Mutating a minibinder against a Chloroflexota thioredoxin

The starting design is a 63-residue helical minibinder that rests its second and third helices against a thioredoxin from Chloroflexota. All the structures and binding effects described here come from computation, and none has been measured.

Target sequence: MTNANDNAPIAVTDNTFQEEVIDYSADTPVLVDFWAEWCGPCRMVAPILDKLAAEYGGKVRIAKVNVDENPGLAQYFQIMSIPTLMAIKERTIVYNQPGALPEPALRELITKLIELEIPKQEEPDTTNN

Starting design: PSLIPLGLVENYSPEQKKYARRIDRLAQQGKVKEAYRVVRKFERKFGPRPELYNFVFMMMLMQ

On binder helix 2, K33 forms a salt bridge with target E117, while Y36, R37 and R40 gather around target P119 in the same loop. On helix 3, Y53, N54 and M58 meet the target strand running from T92 to Q97. Binder F57 reaches both that strand and a neighboring target helix, where M60 and L61 flank K112. Throughout, residues numbered up to 63 are the binder's, and those from 92 upward are the target's. Each mutant is built on, and compared with, the best design so far, called the working design.

Mutant 1. Changing L to I at position 8 and N to T at position 54 is predicted to boost binding. Position 8, in a loop, has no lasting target contact either way. On helix 3, N54 hydrogen-bonds to the backbone of target N96, whereas T54 packs against V94, which binder Y53 releases. Threonine's methyl group may suit this nonpolar spot, though the two mutations cannot be judged separately. This becomes the working design.

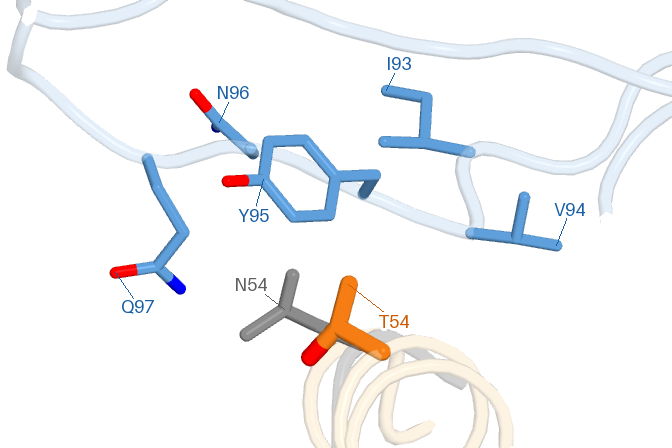
N to T at position 54 beside target I93 to Q97, with the old side chain in gray, the new one in orange and target residues in blue. Throughout, dashed lines are the polar contacts of just the one model drawn; the discussion ignores those that don't recur across predictions.

Mutant 2. With P to E at position 50 and M to H at position 60, computed binding goes up. P50 only grazes target I93, but E50 packs against it and hydrogen-bonds to N96. Further along helix 3, H60 gives up methionine's contact with target L116, stays against K112 and bonds to it through the binder backbone. Either new hydrogen bond could help. Both mutations join the working design.

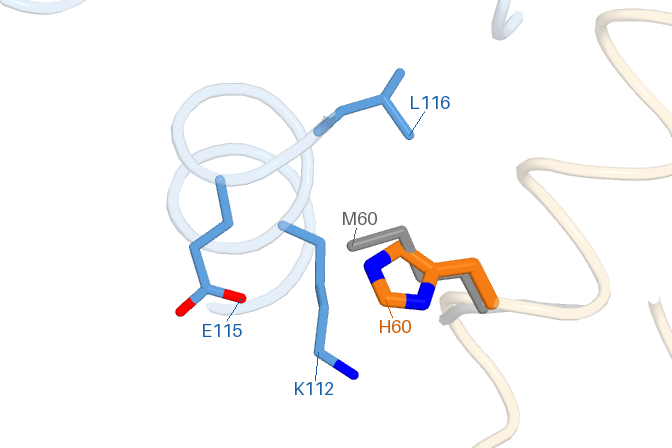
M to H at position 60, with target K112, E115 and L116.

Mutant 3. Replacing I with M at position 4 and K with R at position 41 is expected to enhance affinity. Neither loop residue at position 4 holds on to the target. On helix 2, K41 brushes target D125 and T127, while R41 brushes N129, and binder Y36 loses a contact with I118. These contacts do not explain the gain. The mutant is carried forward as the working design.

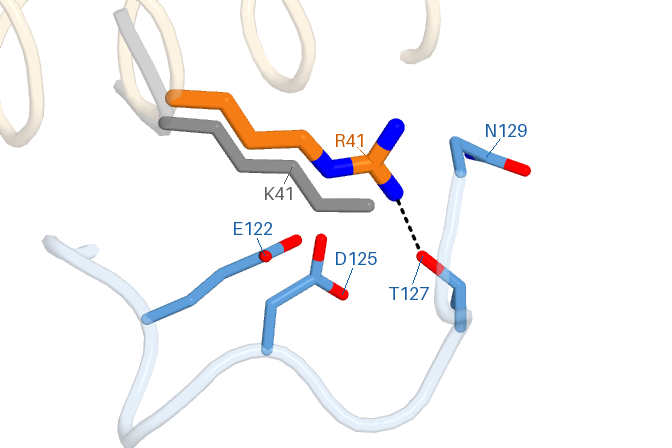
K to R at position 41, with target E122, D125, T127 and N129.

Mutant 4. Y to M at position 36, together with R to K at position 37, is predicted to diminish binding sharply. Both helix 2 residues keep their partners, M36 on target L116 and P119 and K37 on P119. However, binder K33 slips off P119 and R40 stops packing against Q121. Tyrosine's broad ring and arginine's flat tip may support this loop better than their slimmer replacements. The working design is unchanged.

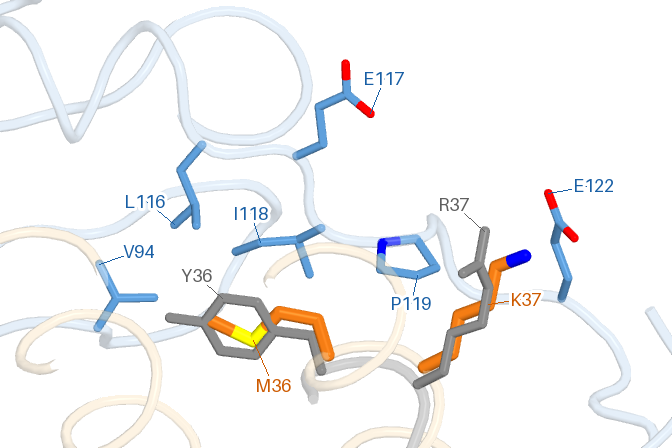
Y to M at position 36 and R to K at position 37, with target V94, L116 to P119 and E122.

Mutant 5. R to I at position 22 and F to L at position 57 are expected to reduce affinity greatly. R22, on helix 1, barely reaches target N129, whereas F57 nestles among V94, Y95, L109, K112, L113 and L116. The mutant cannot be placed reliably on the target, so its contacts are unknown. Leucine may be too small for that largely hydrophobic site. Neither mutation is kept.

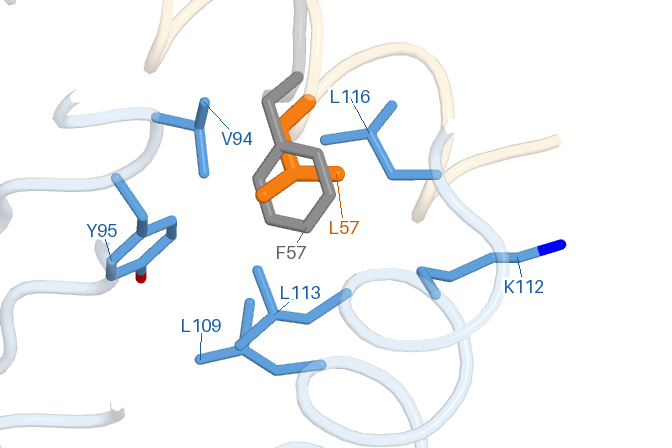
F to L at position 57, with target V94, Y95, L109, K112, L113 and L116.

Mutant 6. Computed binding goes down steeply with K to H at position 33 and E to T at position 50. H33 still touches target P119 but, being shorter and mostly uncharged, loses the salt bridge to E117. T50 stays on I93 without the hydrogen bond to N96. Binder R40 and T54 pick up hydrogen bonds to T92 and the N96 backbone, apparently without making up the loss. The working design stands.

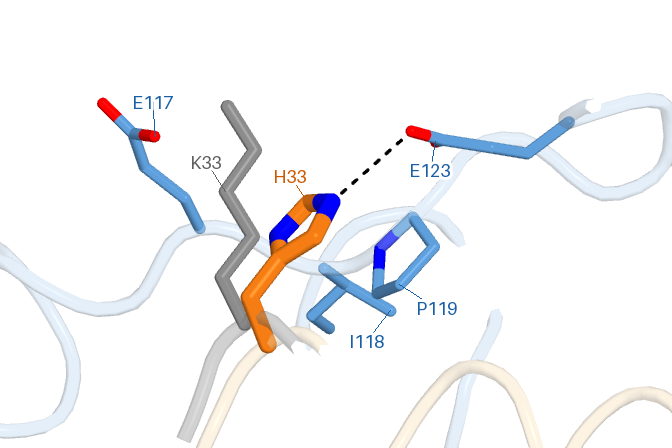
K to H at position 33, with target E117, I118, P119 and E123.

Mutant 7. Pairing R to K at position 37 with H to M at position 60 is predicted to be damaging. K37 keeps the contact with target P119. M60 regains L116 but lacks the backbone hydrogen bond to K112, and binder E50 loses its bond to N96 as T54 shifts toward Q97. Extra nonpolar contact at position 60 seems not to offset these changes. The mutant is set aside.

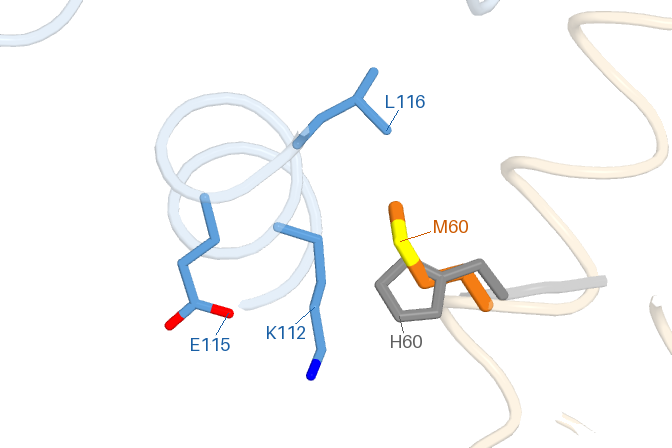
H to M at position 60, with target K112, E115 and L116.

Mutant 8. H to E at position 60 and L to V at position 61 are predicted to diminish binding substantially. Glutamate might seem a natural partner for target K112, yet E60 only packs against it, with no salt bridge or backbone hydrogen bond. L61 spans target Y95, E108, L109 and K112, while the shorter V61 reaches only K112. Valine also favors helices less, which may add to the cost. Both mutations are dropped.

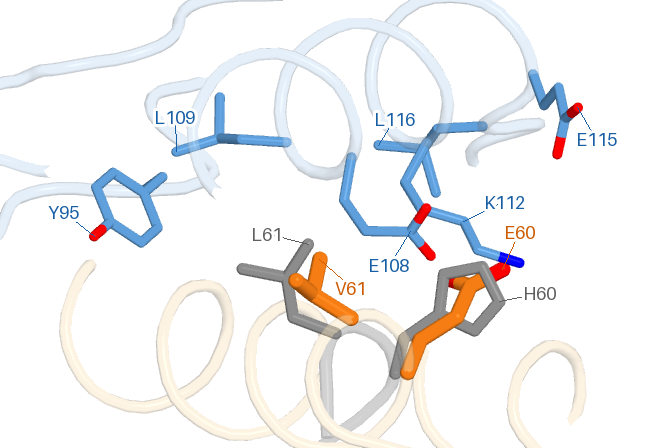
L to V at position 61 and H to E at position 60, with target Y95, E108, L109, K112, E115 and L116.

Mutant 9. Combining E to M at position 50 with T to H at position 54 is expected to reduce affinity. M50 packs against target I93 but makes no hydrogen bond to N96. H54 bonds to the N96 backbone and touches Y95 and Q97, leaving threonine's partners I93 and V94. The K33 salt bridge and H60 backbone bond also disappear, suggesting that the disturbance spreads across the interface. The working design is retained.

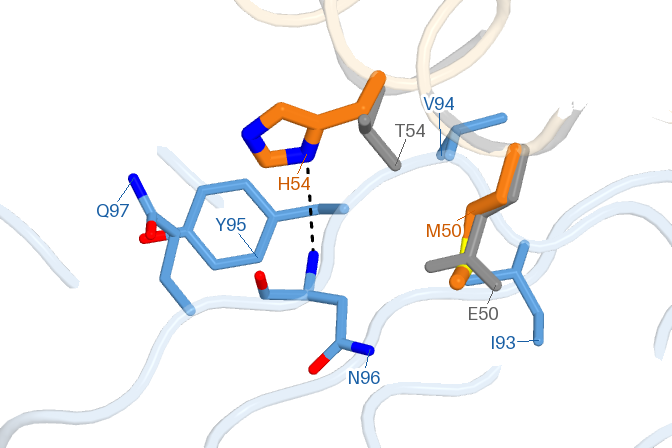
T to H at position 54 and E to M at position 50, with target I93 to Q97.

Mutant 10. V to A at position 32 and F to M at position 57 send computed binding far down. On helix 2, A32 loses what was only a faint contact with target L116. M57 holds Y95, L109 and K112 but no longer reaches V94, L113 or L116. As with leucine, a smaller, nonaromatic side chain probably underfills the space that phenylalanine occupies. This mutant goes no further.

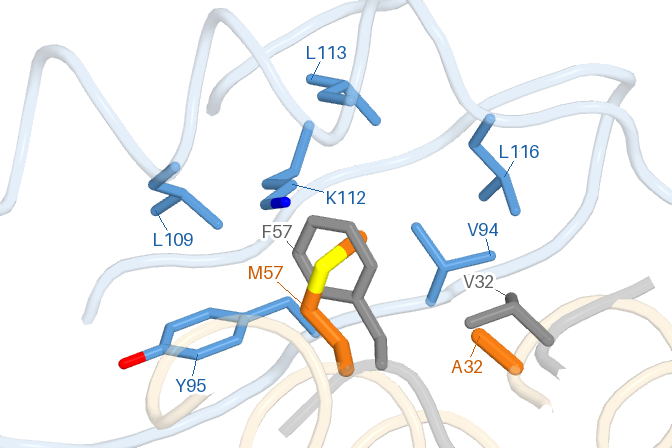
F to M at position 57 and V to A at position 32, with target V94, Y95, L109, K112, L113 and L116.

Mutant 11. A mutant with R to Y at position 41 and E to I at position 50 is predicted to be highly damaging. Y41 has no stable target contact, though R41 had little to lose. I50 packs against target I93, but its hydrocarbon side chain cannot bond to N96. Binder T54 leaves I93 and V94, and H60 loses its backbone bond. Glutamate's polar tip may help hold helix 3 in position. The working design stays.

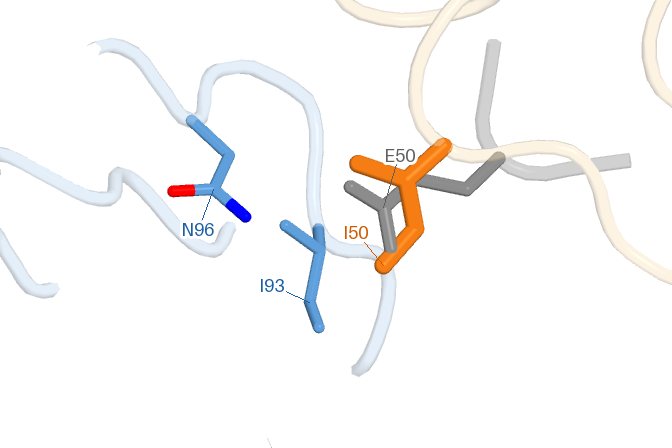
E to I at position 50, with target I93 and N96.

Mutant 12. E to D at position 50 plus Y to R at position 53 is expected to reduce affinity severely. In the working design, E50 meets target I93 and N96 while Y53 lies against T92. No dependable bound arrangement emerges for the mutant. Shortening the acid, or exchanging a ring for a flexible charged chain, could unsettle this end of helix 3. Neither change is adopted.

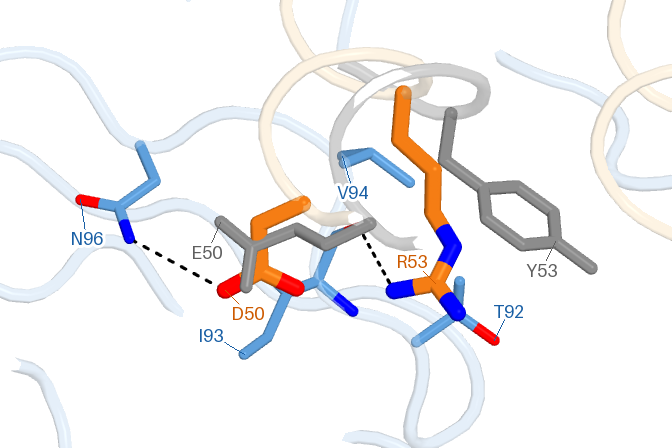
Y to R at position 53 and E to D at position 50, with target T92, I93, V94 and N96.

Mutant 13. When E to D at position 50 accompanies L to A at position 61, computed binding goes down markedly. D50 preserves both the packing on target I93 and the hydrogen bond to N96. A61 retains only K112, losing Y95, E108 and L109, just as valine did. That pattern suggests the missing leucine bulk matters, although aspartate may carry its own cost. The working design remains as it was.

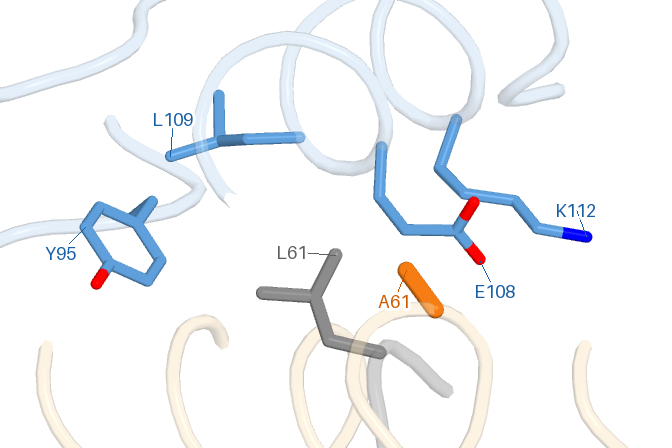
L to A at position 61, with target Y95, E108, L109 and K112.

Mutant 14. E to M at position 50 and Q to R at position 63 are predicted to diminish binding. The binder's last residue only skims target K112 in either form. M50 again keeps I93 without bonding to N96, and binder L61 loses E108. The missing hydrogen bond is a plausible cause, though an added positive charge near K112 could also be unfavorable. The mutant is discarded.

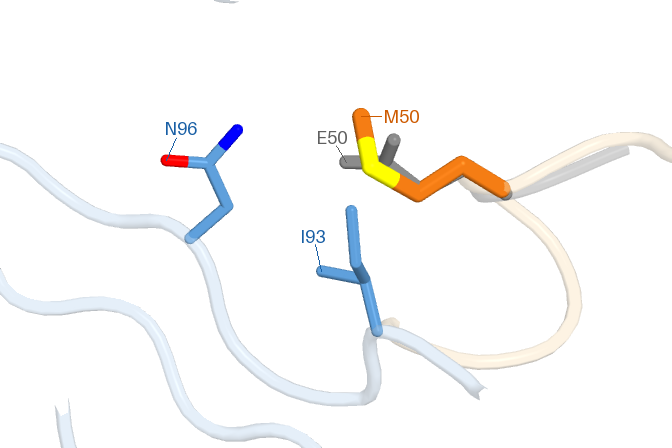
E to M at position 50, with target I93 and N96.

Mutant 15. E to R at position 50 with H to M at position 60 is predicted to be very damaging. R50 reverses the charge and packs against target I93 with no bond to N96. M60 trades the backbone bond to K112 for contact with L116, and binder L61 loses L109. Both hydrogen bonds gained in mutant 2 are thus gone, which may explain the drop. The working design keeps E50 and H60.

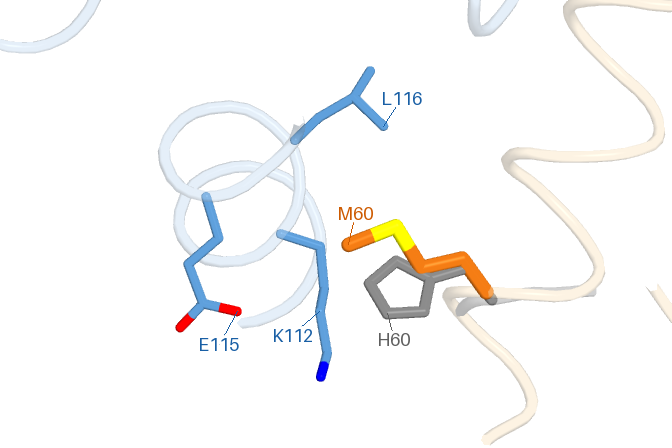
H to M at position 60, with target K112, E115 and L116.

Mutant 16. Introducing R to I at position 40 and T to F at position 54 is expected to reduce affinity considerably. R40 hydrogen-bonds to the backbone of target P119 and, through its own backbone, to Q121, whereas I40 merely packs against them. F54 covers I93 through N96, but binder E50 loses both I93 and N96, and H60 bonds differently to K112. The bulky ring may crowd E50 off the strand. Neither mutation is carried forward.

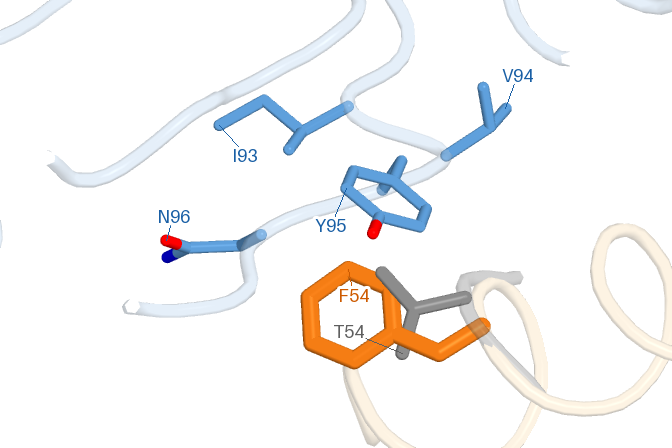
T to F at position 54, with target I93, V94, Y95 and N96.

Mutant 17. Computed binding goes down with R to Q at both positions 37 and 40. Q37 still rests on target P119, and Q40 preserves the hydrogen bond to the P119 backbone, though not the one to Q121. Binder T54 and F57 both lose V94. The target loop is rich in glutamate, so removing positive charge may weaken the predicted attraction even where contacts survive. Both arginines stay in the working design.

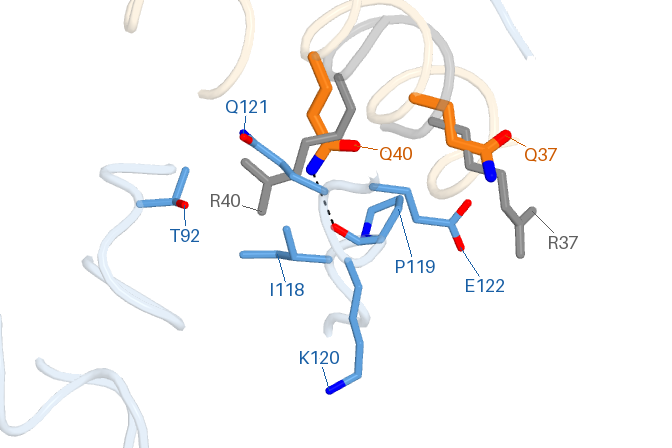
R to Q at positions 40 and 37, with target T92 and I118 to E122.

Mutant 18. R to F at position 40 and H to E at position 60 are predicted to diminish binding drastically. The working design bonds to target P119 and Q121 through R40, and to K112 through H60, but this mutant's placement is too uncertain to assign contacts. Phenylalanine's ring cannot replace arginine as a hydrogen-bond donor, and the pair makes the binder more negative, possibly a poor match for the acidic loop. The mutant is not kept.

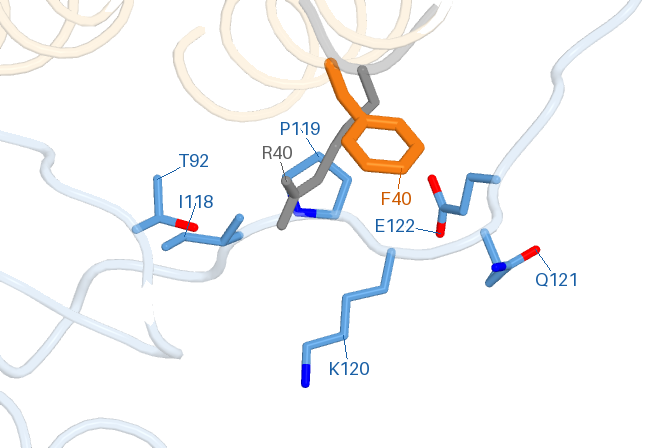
R to F at position 40, with target T92 and I118 to E122.

Mutant 19. E to W at position 43 and R to K at position 44 are expected to reduce affinity a great deal. At this edge of helix 2, W43 grazes target Q121 just as E43 does, while K44 loses arginine's faint contacts with Q121, E122 and E123. Binder Y36 gains I118, R40 gains a bond to the K120 backbone, and L61 loses E108. Such modest shifts leave the large drop unexplained. The working design is unchanged.

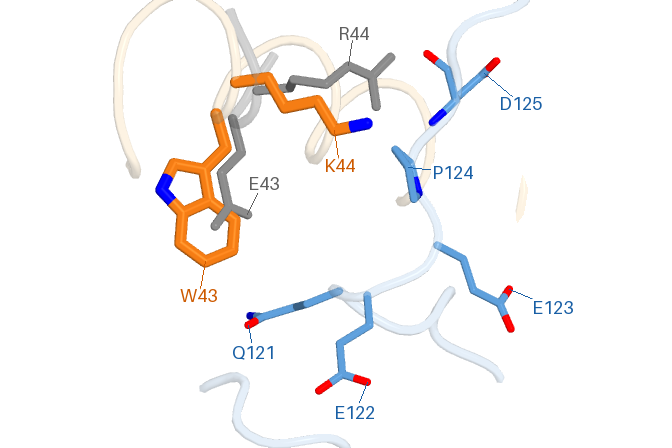
R to K at position 44 and E to W at position 43, with target Q121 to D125.

The best design overall is mutant 3, which carries M4, I8, R41, E50, T54 and H60. It is predicted to bind far better than the starting design, and its interface is modelled with confidence.

Final design: PSLMPLGIVENYSPEQKKYARRIDRLAQQGKVKEAYRVVRRFERKFGPREELYTFVFMMHLMQ

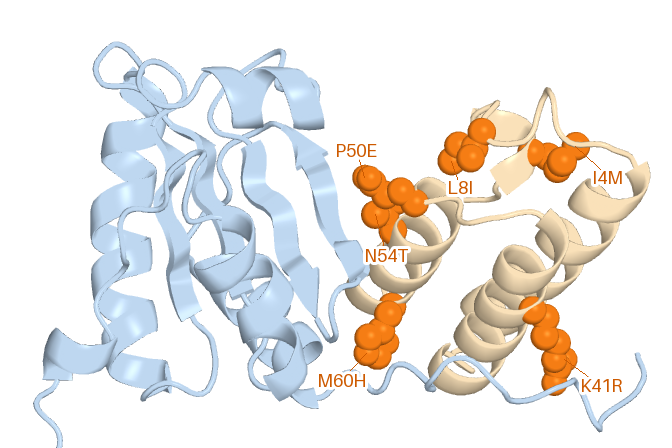
The whole final complex, with the target in pale blue, the binder in pale orange and side chains that differ from the start as orange spheres.

Because the mutations come in pairs, each position's preference is an inference. The predictions favor a hydrophobic center on binder helix 3, with an aromatic F57 between the target's strand and helix and a full-sized L61 against Y95, E108, L109 and K112. Along the strand, they favor Y53 on target T92, a compact T54 on I93 to Y95, and E50 packing on I93 while hydrogen-bonding to N96. M58, never varied, covers target Y95 and Q97. Beside target K112, histidine at position 60 fares better than methionine or glutamate.

On helix 2, the predictions favor Y36 against target L116 and P119, surrounded by long, positive side chains: K33 for the salt bridge to E117, R37 on P119, and R40 to hydrogen-bond with the loop. They disfavor shrinking positions 57 and 61, putting a ring at 54, giving up the glutamate at 50, or removing positive charge opposite the acidic loop. Even the lightly touching pair E43 and R44 appears best left in place.